# Mutating a minibinder against a YqcC family protein

The target is a YqcC family protein from Gammaproteobacteria.

Target sequence: MTSTTPDRLYIAIAAELLDIRAEMSALQLWQSEAPCEEALASHAPFCVDTLEFTQWVQFVFLVRMHKVIEQRQPLPQSCDIAPMAEEYFKQHGGAGNALINSLRRVDDLISGRADAALKRAPLSS

Starting binder sequence: QKKKKKKMRKKALKQLKELLKHIEEKAKKGASPERVRFLFRIYIRFLMLFLKNPEAAEEFIEFFQ

Modelled complex:
């Protein structure tokens, strides 16, 4: 466990990242143009001074996660993005629920809370 | 191990200070109550993580920086 994440965890996370992109597109939040390099290089946590939350998801979170999966880099011990999405979408009725749920599943997978779901397929491992 | 832990705690505290500074700046510029509440929610979540496990707090923030 010290240096190797199982392939099924990377695969599960990758599936959620595809859903996140699709859900952002359905909400018309997927941008064709990236923010400028200075905005992306913000020193503030989550680029709160230069980016909207959804821009941070698209251009920082998804970019980093795809690279981590592609290069089999270690995942962090914990991830807590879903509560930020919950707060961001409070003023949008229920429109963001699918995106919030996908982010919650990524949080659970990274933080080790999804082990029961992965263990439910013991026949395949 | 102690030295790495002390460095991560310092970095996490610096990030907490910067986040609070940005919240103050947004409020001074007339940001909506909803925007300020969103930023405070992020601040509180990060602070609570830091209090429980400062290494995890810094790792989480640094991972996406």
């Amino acid at each position: 466990m010290t240096s190797t994440t199982p392939d099924r965890l990377y695969i599960a996370i990758a599936a959620e990242l595809l859903d996140i992109r699709a859900e952002m597109s359905a909400l018309q939040l997927w941008q064709s143009e990236a923010p400028c390099e200075e905005a992306l290089a913000s020193h503030a946590p989550f680029c709160v001074d230069t980016l909207e939350f959804t821009q941070w998801v698209q251009f920082v979170f998804l970019v980093r996660m795809h690279k981590v999966i592609e290069q089999r880099q270690p995942l962090p011990q914990s991830c807590d993005i879903a509560p930020m999405a919950e707060e961001y979408f409070k003023q949008h009725g229920g429109a963001g629920n699918a995106l919030i749920n996908s982010l919650r599943r990524v949080d659970d997978l990274i933080s080790g809370r999804a082990d029961a779901a992965l263990k439910r397929a013991p026949l395949s491992s | 191990q102690k030295k790495k832990k002390k460095k991560m705690r310092k970095k996490a505290l610096k990030q907490l200070k910067e986040l609070l500074k940005h919240i103050e700046e947004k409020a001074k510029k007339g940001a909506s109550p909803e925007r300020v509440r969103f930023l405070f929610r992020i601040y509180i979540r990060f602070l609570m993580l830091f209090l429980k496990n400062p290494e995890a707090a810094e790792e989480f923030i640094e991972f996406f920086q």

Nothing here was tested at the bench: the structures and all effects on binding are a model's predictions.

## Step 1: I61W

The binder's I61, in helix 3, rests against P45 and F46 in a target loop. Replacing it with tryptophan is predicted to diminish binding. The model cannot place the mutant reliably, so there are no new contacts to read, but the indole may be too bulky for the space beside this loop. The starting design remains the running best.

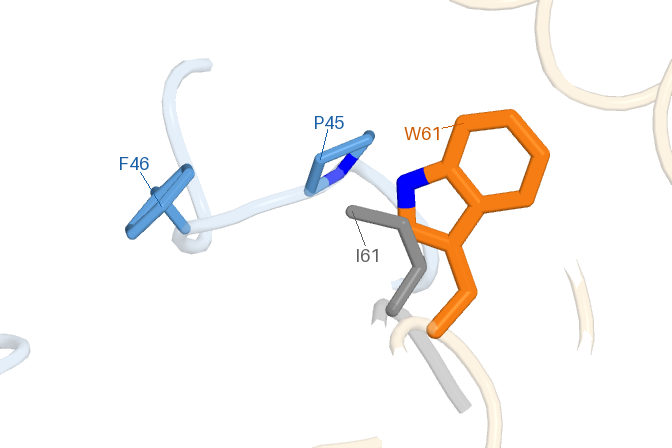
I61W beside target P45 and F46, with the old side chain in gray, the new one in orange and target residues in blue. The close-ups each come from a single predicted structure, whose polar contacts are dashed; the description keeps to bonds found in a majority of the models.

## Step 2: R41K and F60M

In binder helix 2, R41 forms a salt bridge with target E86, leans on E87 and lies near the like-charged K90. In helix 3, F60 packs against target F46, C79, D80 and I81. With lysine and methionine in their places, computed binding is essentially unchanged, and neither mutation is kept.

K41 loses the salt bridge but stays by E87 and K90. M60 keeps the contacts of the phenylalanine except I81, and binder F64 now reaches target C79. A flexible, nonpolar methionine can plausibly stand in for the ring, although the two mutations could also be offsetting each other.

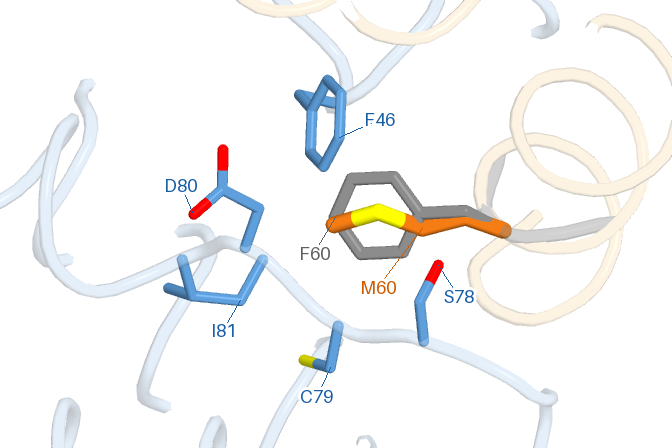
F60M among target F46, S78, C79, D80 and I81.

## Step 3: E59K

E59, in binder helix 3, lies against target P76 and Q77 and hydrogen-bonds to Q77, including its backbone. The lysine mutant is a poorer predicted binder and is dropped. It has no dependable modelled position, but lysine cannot accept hydrogen bonds as a carboxylate does, so the link to Q77 is probably lost.

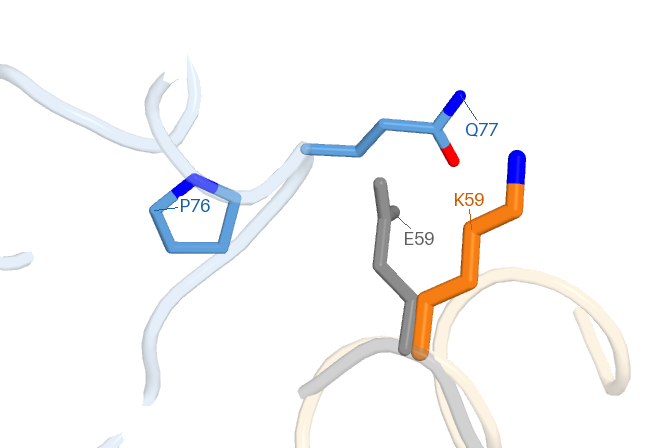
E59K next to target P76 and Q77.

## Step 4: E59D and Q65N

Here two binder side chains are each shortened by a methylene: E59, the partner of target Q77, and the C-terminal Q65, which only grazes target S42, H43, A44 and P45. Computed binding goes down, and the running best stands. The mutant's placement is uncertain. Aspartate keeps the charge and may fall short of Q77, but its effect cannot be separated from that of Q65N.

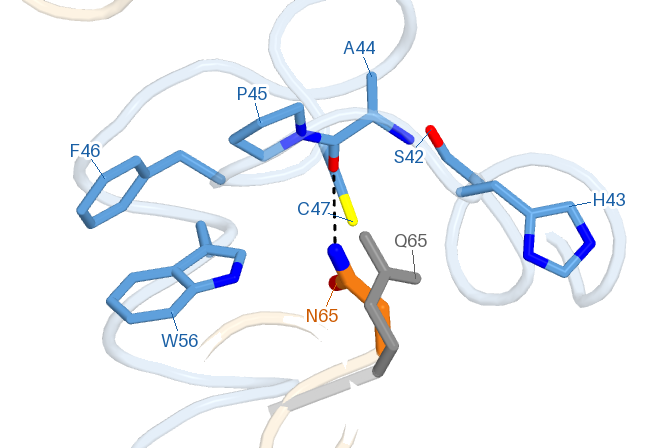
Q65N with target S42, H43, A44, P45, F46, C47 and W56.

## Step 5: L19F

L19, in binder helix 1, touches target V48. Phenylalanine here makes no real difference to predicted binding and is not carried forward.

The ring reaches target P45 as well as V48, while binder Q15 loses its own contact with P45. Binder K26 now lies against target D49 and hydrogen-bonds to its backbone, and binder R35 bonds to the backbone of target L51. These additions bring no net gain, which suggests that this part of the interface can rearrange without much consequence.

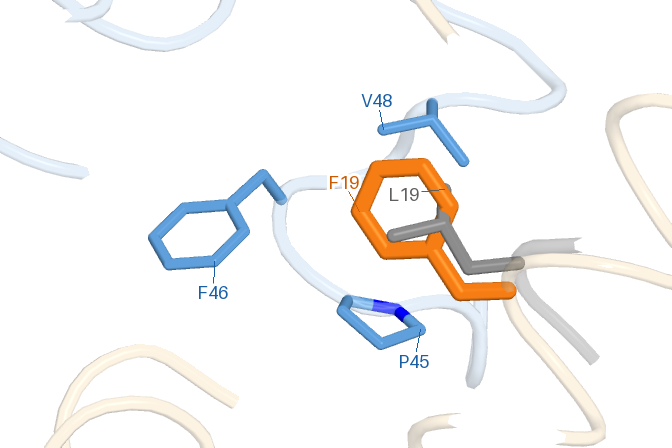
L19F near target P45, F46 and V48.

## Step 6: F60H

Histidine replaces the binder phenyl ring that sits among target F46, C79, D80 and I81. This is predicted to diminish binding sharply, and the mutation is discarded. No credible complex emerges. Histidine is flat and aromatic but also smaller and polar, and since methionine was tolerated in step 2, nonpolar bulk probably matters more here than aromaticity.

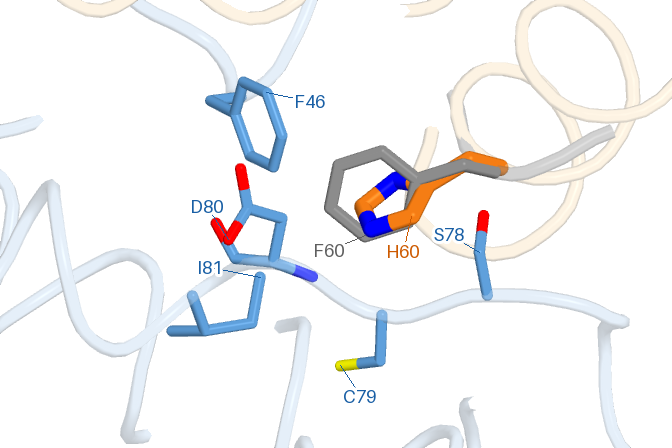
F60H with target F46, S78, C79, D80 and I81 around it.

## Step 7: R41Q and I61P

This step removes the charge of binder R41, which pairs with target E86, and puts proline at binder I61, which contacts target P45 and F46. The result is a much poorer predicted binder, so both are left behind.

The model finds no convincing way to dock it. Proline lacks the backbone NH that a helix needs and could distort helix 3, while glutamine gives up the attraction to target E86 and E87. Either or both could be responsible.

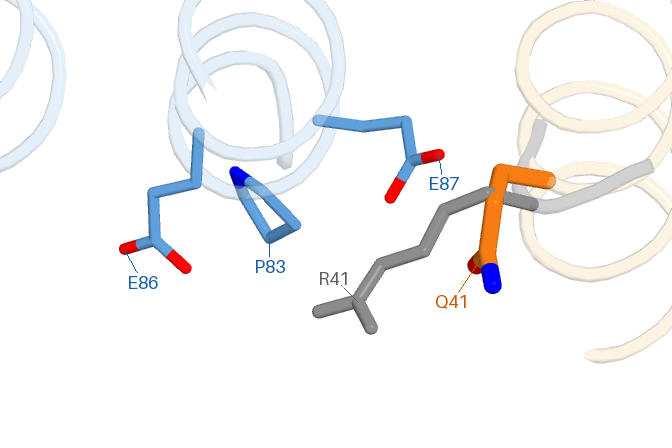
R41Q beside target P83, E86 and E87.

## Step 8: E59H and F60L

Neighbours in binder helix 3 change together: E59, hydrogen-bonded to target Q77, and F60, set against target F46 and the C79 to I81 stretch. Computed binding falls, and the pair is not kept. Without a trustworthy structure the cause stays open. Histidine may not reproduce the glutamate's hydrogen bonds, and leucine, although nonpolar, has less reach than phenylalanine or methionine.

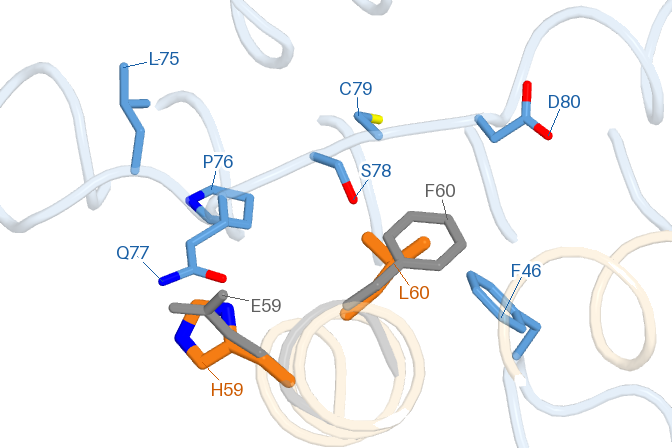
E59H and F60L with target F46 and the loop from L75 to D80.

## Step 9: E59R

Arginine takes the place of the binder glutamate that meets target P76 and Q77. It is predicted to diminish binding, leaving the running best as it was. The model again settles on no clear arrangement. Like lysine, arginine is a positively charged hydrogen-bond donor, and the two results together suggest that this spot prefers an acceptor or a negative charge.

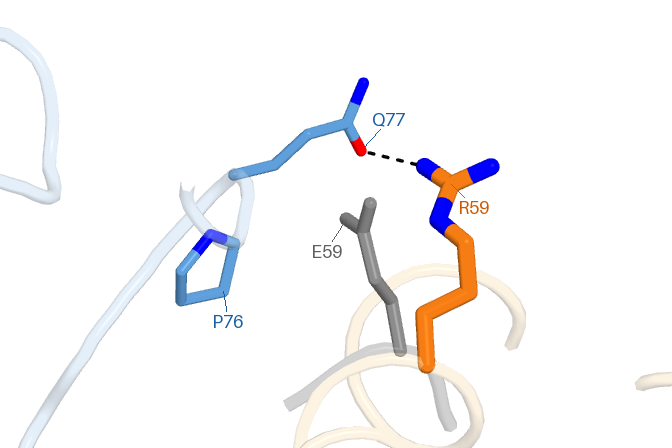
E59R alongside target P76 and Q77.

## Step 10: F63V

F63, near the end of binder helix 3, lies across target R64, V68 and P76 and makes a backbone hydrogen bond with R64. With valine, computed binding goes down and the mutation is set aside. Its contacts cannot be read reliably, but valine is probably too short to bridge the target helix and the loop carrying P76. Its β-branching also suits a helix poorly.

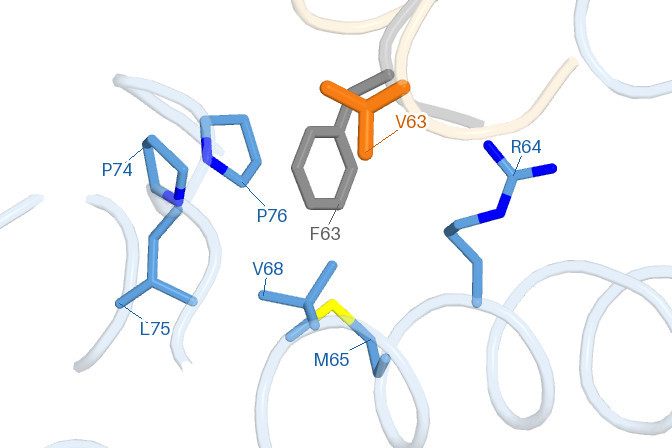
F63V facing target R64, M65, V68, P74, L75 and P76.

## Step 11: F64N

The next binder residue, F64, nestles against target W56, F61, R64 and M65, a largely aromatic and nonpolar patch. Asparagine here gives a far poorer predicted binder and is rejected. The model offers no reliable fit. A small polar amide would leave much of the patch uncovered and would be costly to bury, which likely accounts for the size of the loss.

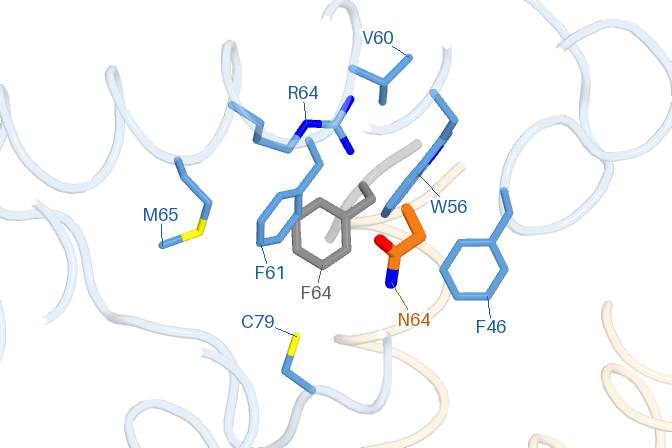
F64N amid target F46, W56, V60, F61, R64, M65 and C79.

## Step 12: F63L

Binder F63, the ring spanning target R64, V68 and P76, now becomes leucine. Predicted binding drops, so phenylalanine stays. The geometry of this complex is also unresolved. Leucine is nonpolar and comfortable in a helix, so the problem it shares with valine is more likely the missing broad, flat ring than helix propensity.

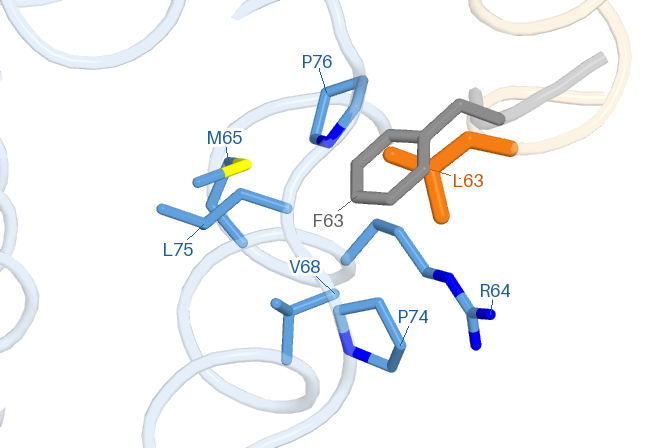
F63L against target R64, M65, V68, P74, L75 and P76.

## Step 13: F60I

Isoleucine is tried at binder F60, whose ring contacts target F46, C79, D80 and I81. The mutation is predicted to diminish binding and goes no further. No well-defined complex is available to inspect, but being nonpolar is apparently not enough. A short, β-branched side chain may fail to extend into the site as phenylalanine and methionine do.

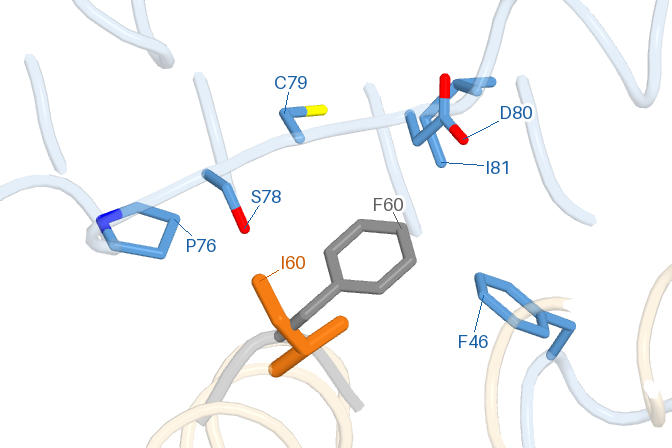
F60I with target F46, P76, S78, C79, D80 and I81.

## Step 14: K26R and F60H

K26, in binder helix 1, only brushes target V48 and D49. It becomes arginine, while histidine again replaces binder F60 between target F46 and I81. This is a poorer predicted binder than the running best, which is still the starting design.

F60H was damaging by itself in step 6 and is the likely cause. The loss is smaller this time, but with neither mutant firmly placed, no contact explains the difference.

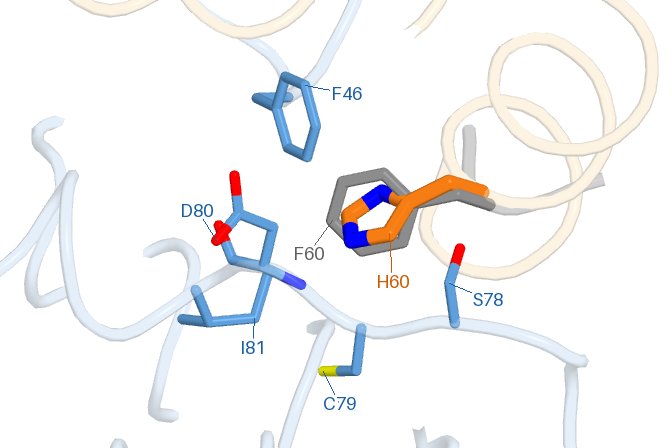
F60H and the surrounding target residues F46, S78, C79, D80 and I81.

## Step 15: R45V

R45, in binder helix 2, makes a salt bridge with target D80 and packs against P83. Swapping it for valine is predicted to boost binding greatly, and this design becomes the running best.

The salt bridge is gone, yet V45 touches target D80, P83 and now M84. Other binder residues gain contacts too: R41 with target P83, L49 with S78 and A56 with Q77. A compact nonpolar side chain seems to suit the proline and methionine surface, and removing the long arginine may let the helices settle closer. An exposed salt bridge often contributes little, because both partners are already well solvated by water.

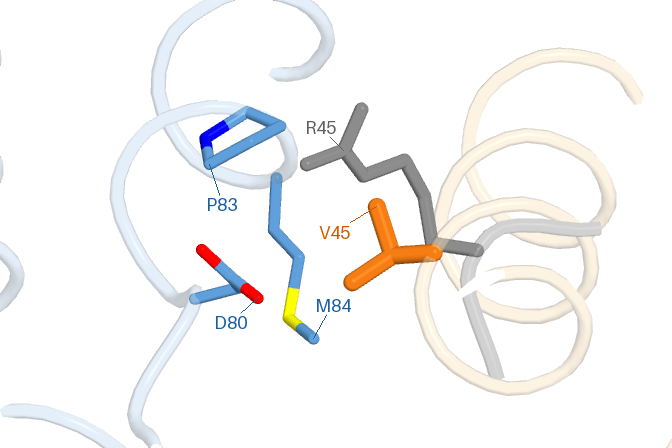
R45V beside target D80, P83 and M84.

## Step 16: R35K

In the R45V design, R35 of binder helix 2 hydrogen-bonds to the backbone of target V48. Lysine leaves computed binding about where it was, so the arginine is retained. K35 forms a salt bridge with target E52 instead, as R35 did in the starting design. One polar contact appears to substitute for another at little cost.

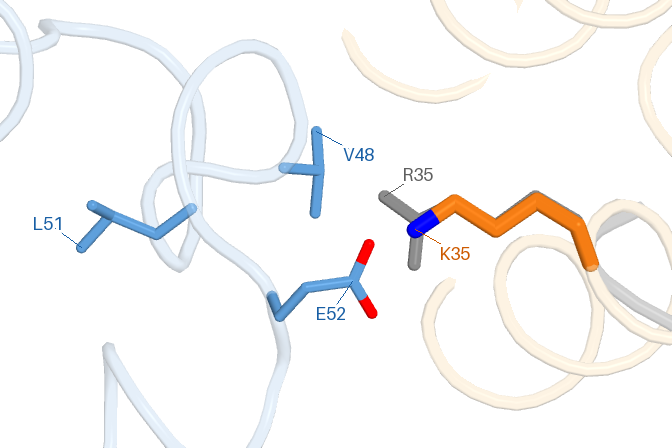
R35K near target V48, L51 and E52.

## Step 17: H22Y and I42V

Again on the R45V background, two binder residues change: H22 in helix 1, which touches target A44 and D49, and I42 in helix 2, which packs against target F46 and M84. Computed binding goes up, and the double mutant becomes the running best.

Y22 keeps only the D49 contact, while V42, although smaller, adds target V48 to F46 and M84. The binder's own F46 now meets target P45, binder F60 gains S78, and binder L49 moves from S78 to D80. Binder R41 loses its salt bridge with E86, and V45 loses M84. Trimming position 42 may allow a snugger fit, but neither mutation was tried alone, so the gain belongs to the pair.

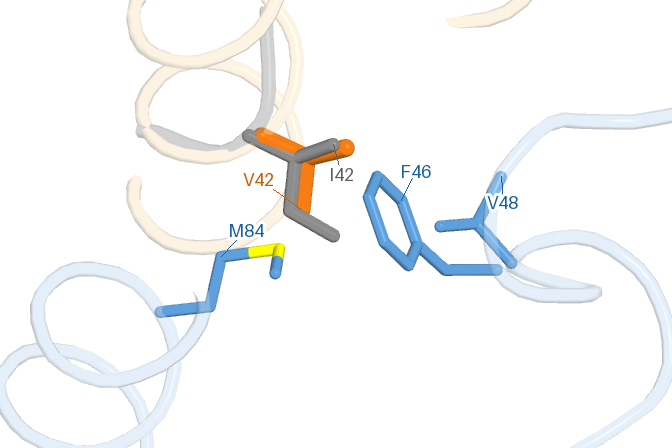
I42V among target F46, V48 and M84.

## The final design

The best design overall carries H22Y, I42V and R45V. It is a far better predicted binder than the start, and its interface is modelled with confidence.

Final binder sequence: QKKKKKKMRKKALKQLKELLKYIEEKAKKGASPERVRFLFRVYIVFLMLFLKNPEAAEEFIEFFQ

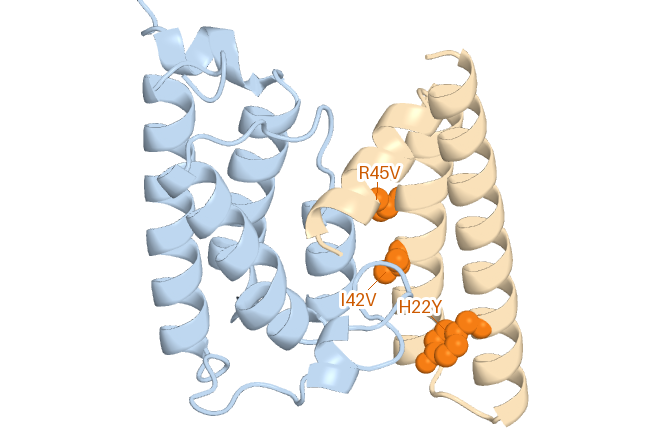
The whole final complex, with the target in pale blue, the binder in pale orange and the side chains that differ from the start as orange spheres.

## What this target wants from a binder

The predictions favor large nonpolar side chains on binder helix 3. F64 covers the target patch around W56, F61 and M65, F63 spans R64, V68 and P76, and F60 fits between F46 and I81. Phenylalanine is the safest choice at each, with methionine a possible substitute at 60. Beside them, the model prefers isoleucine at 61 against target P45 and F46, and glutamate at 59 for hydrogen bonding to Q77.

On helix 2, the predictions favor compact nonpolar residues: valine at 45 against target P83, even at the cost of a salt bridge, and valine at 42 when paired with tyrosine at 22 on helix 1. Binder F38 lies against target F53, M84, E87 and Y88, and L39 against V48, but neither was varied. Binder positions 19 and 35 look more forgiving, as does 41, where lysine was tried only alongside F60M.

The changes to avoid, on these predictions, are polar residues at 60 or 64, shorter branched ones at 60 or 63, positive charge at 59, and tryptophan or probably proline at 61.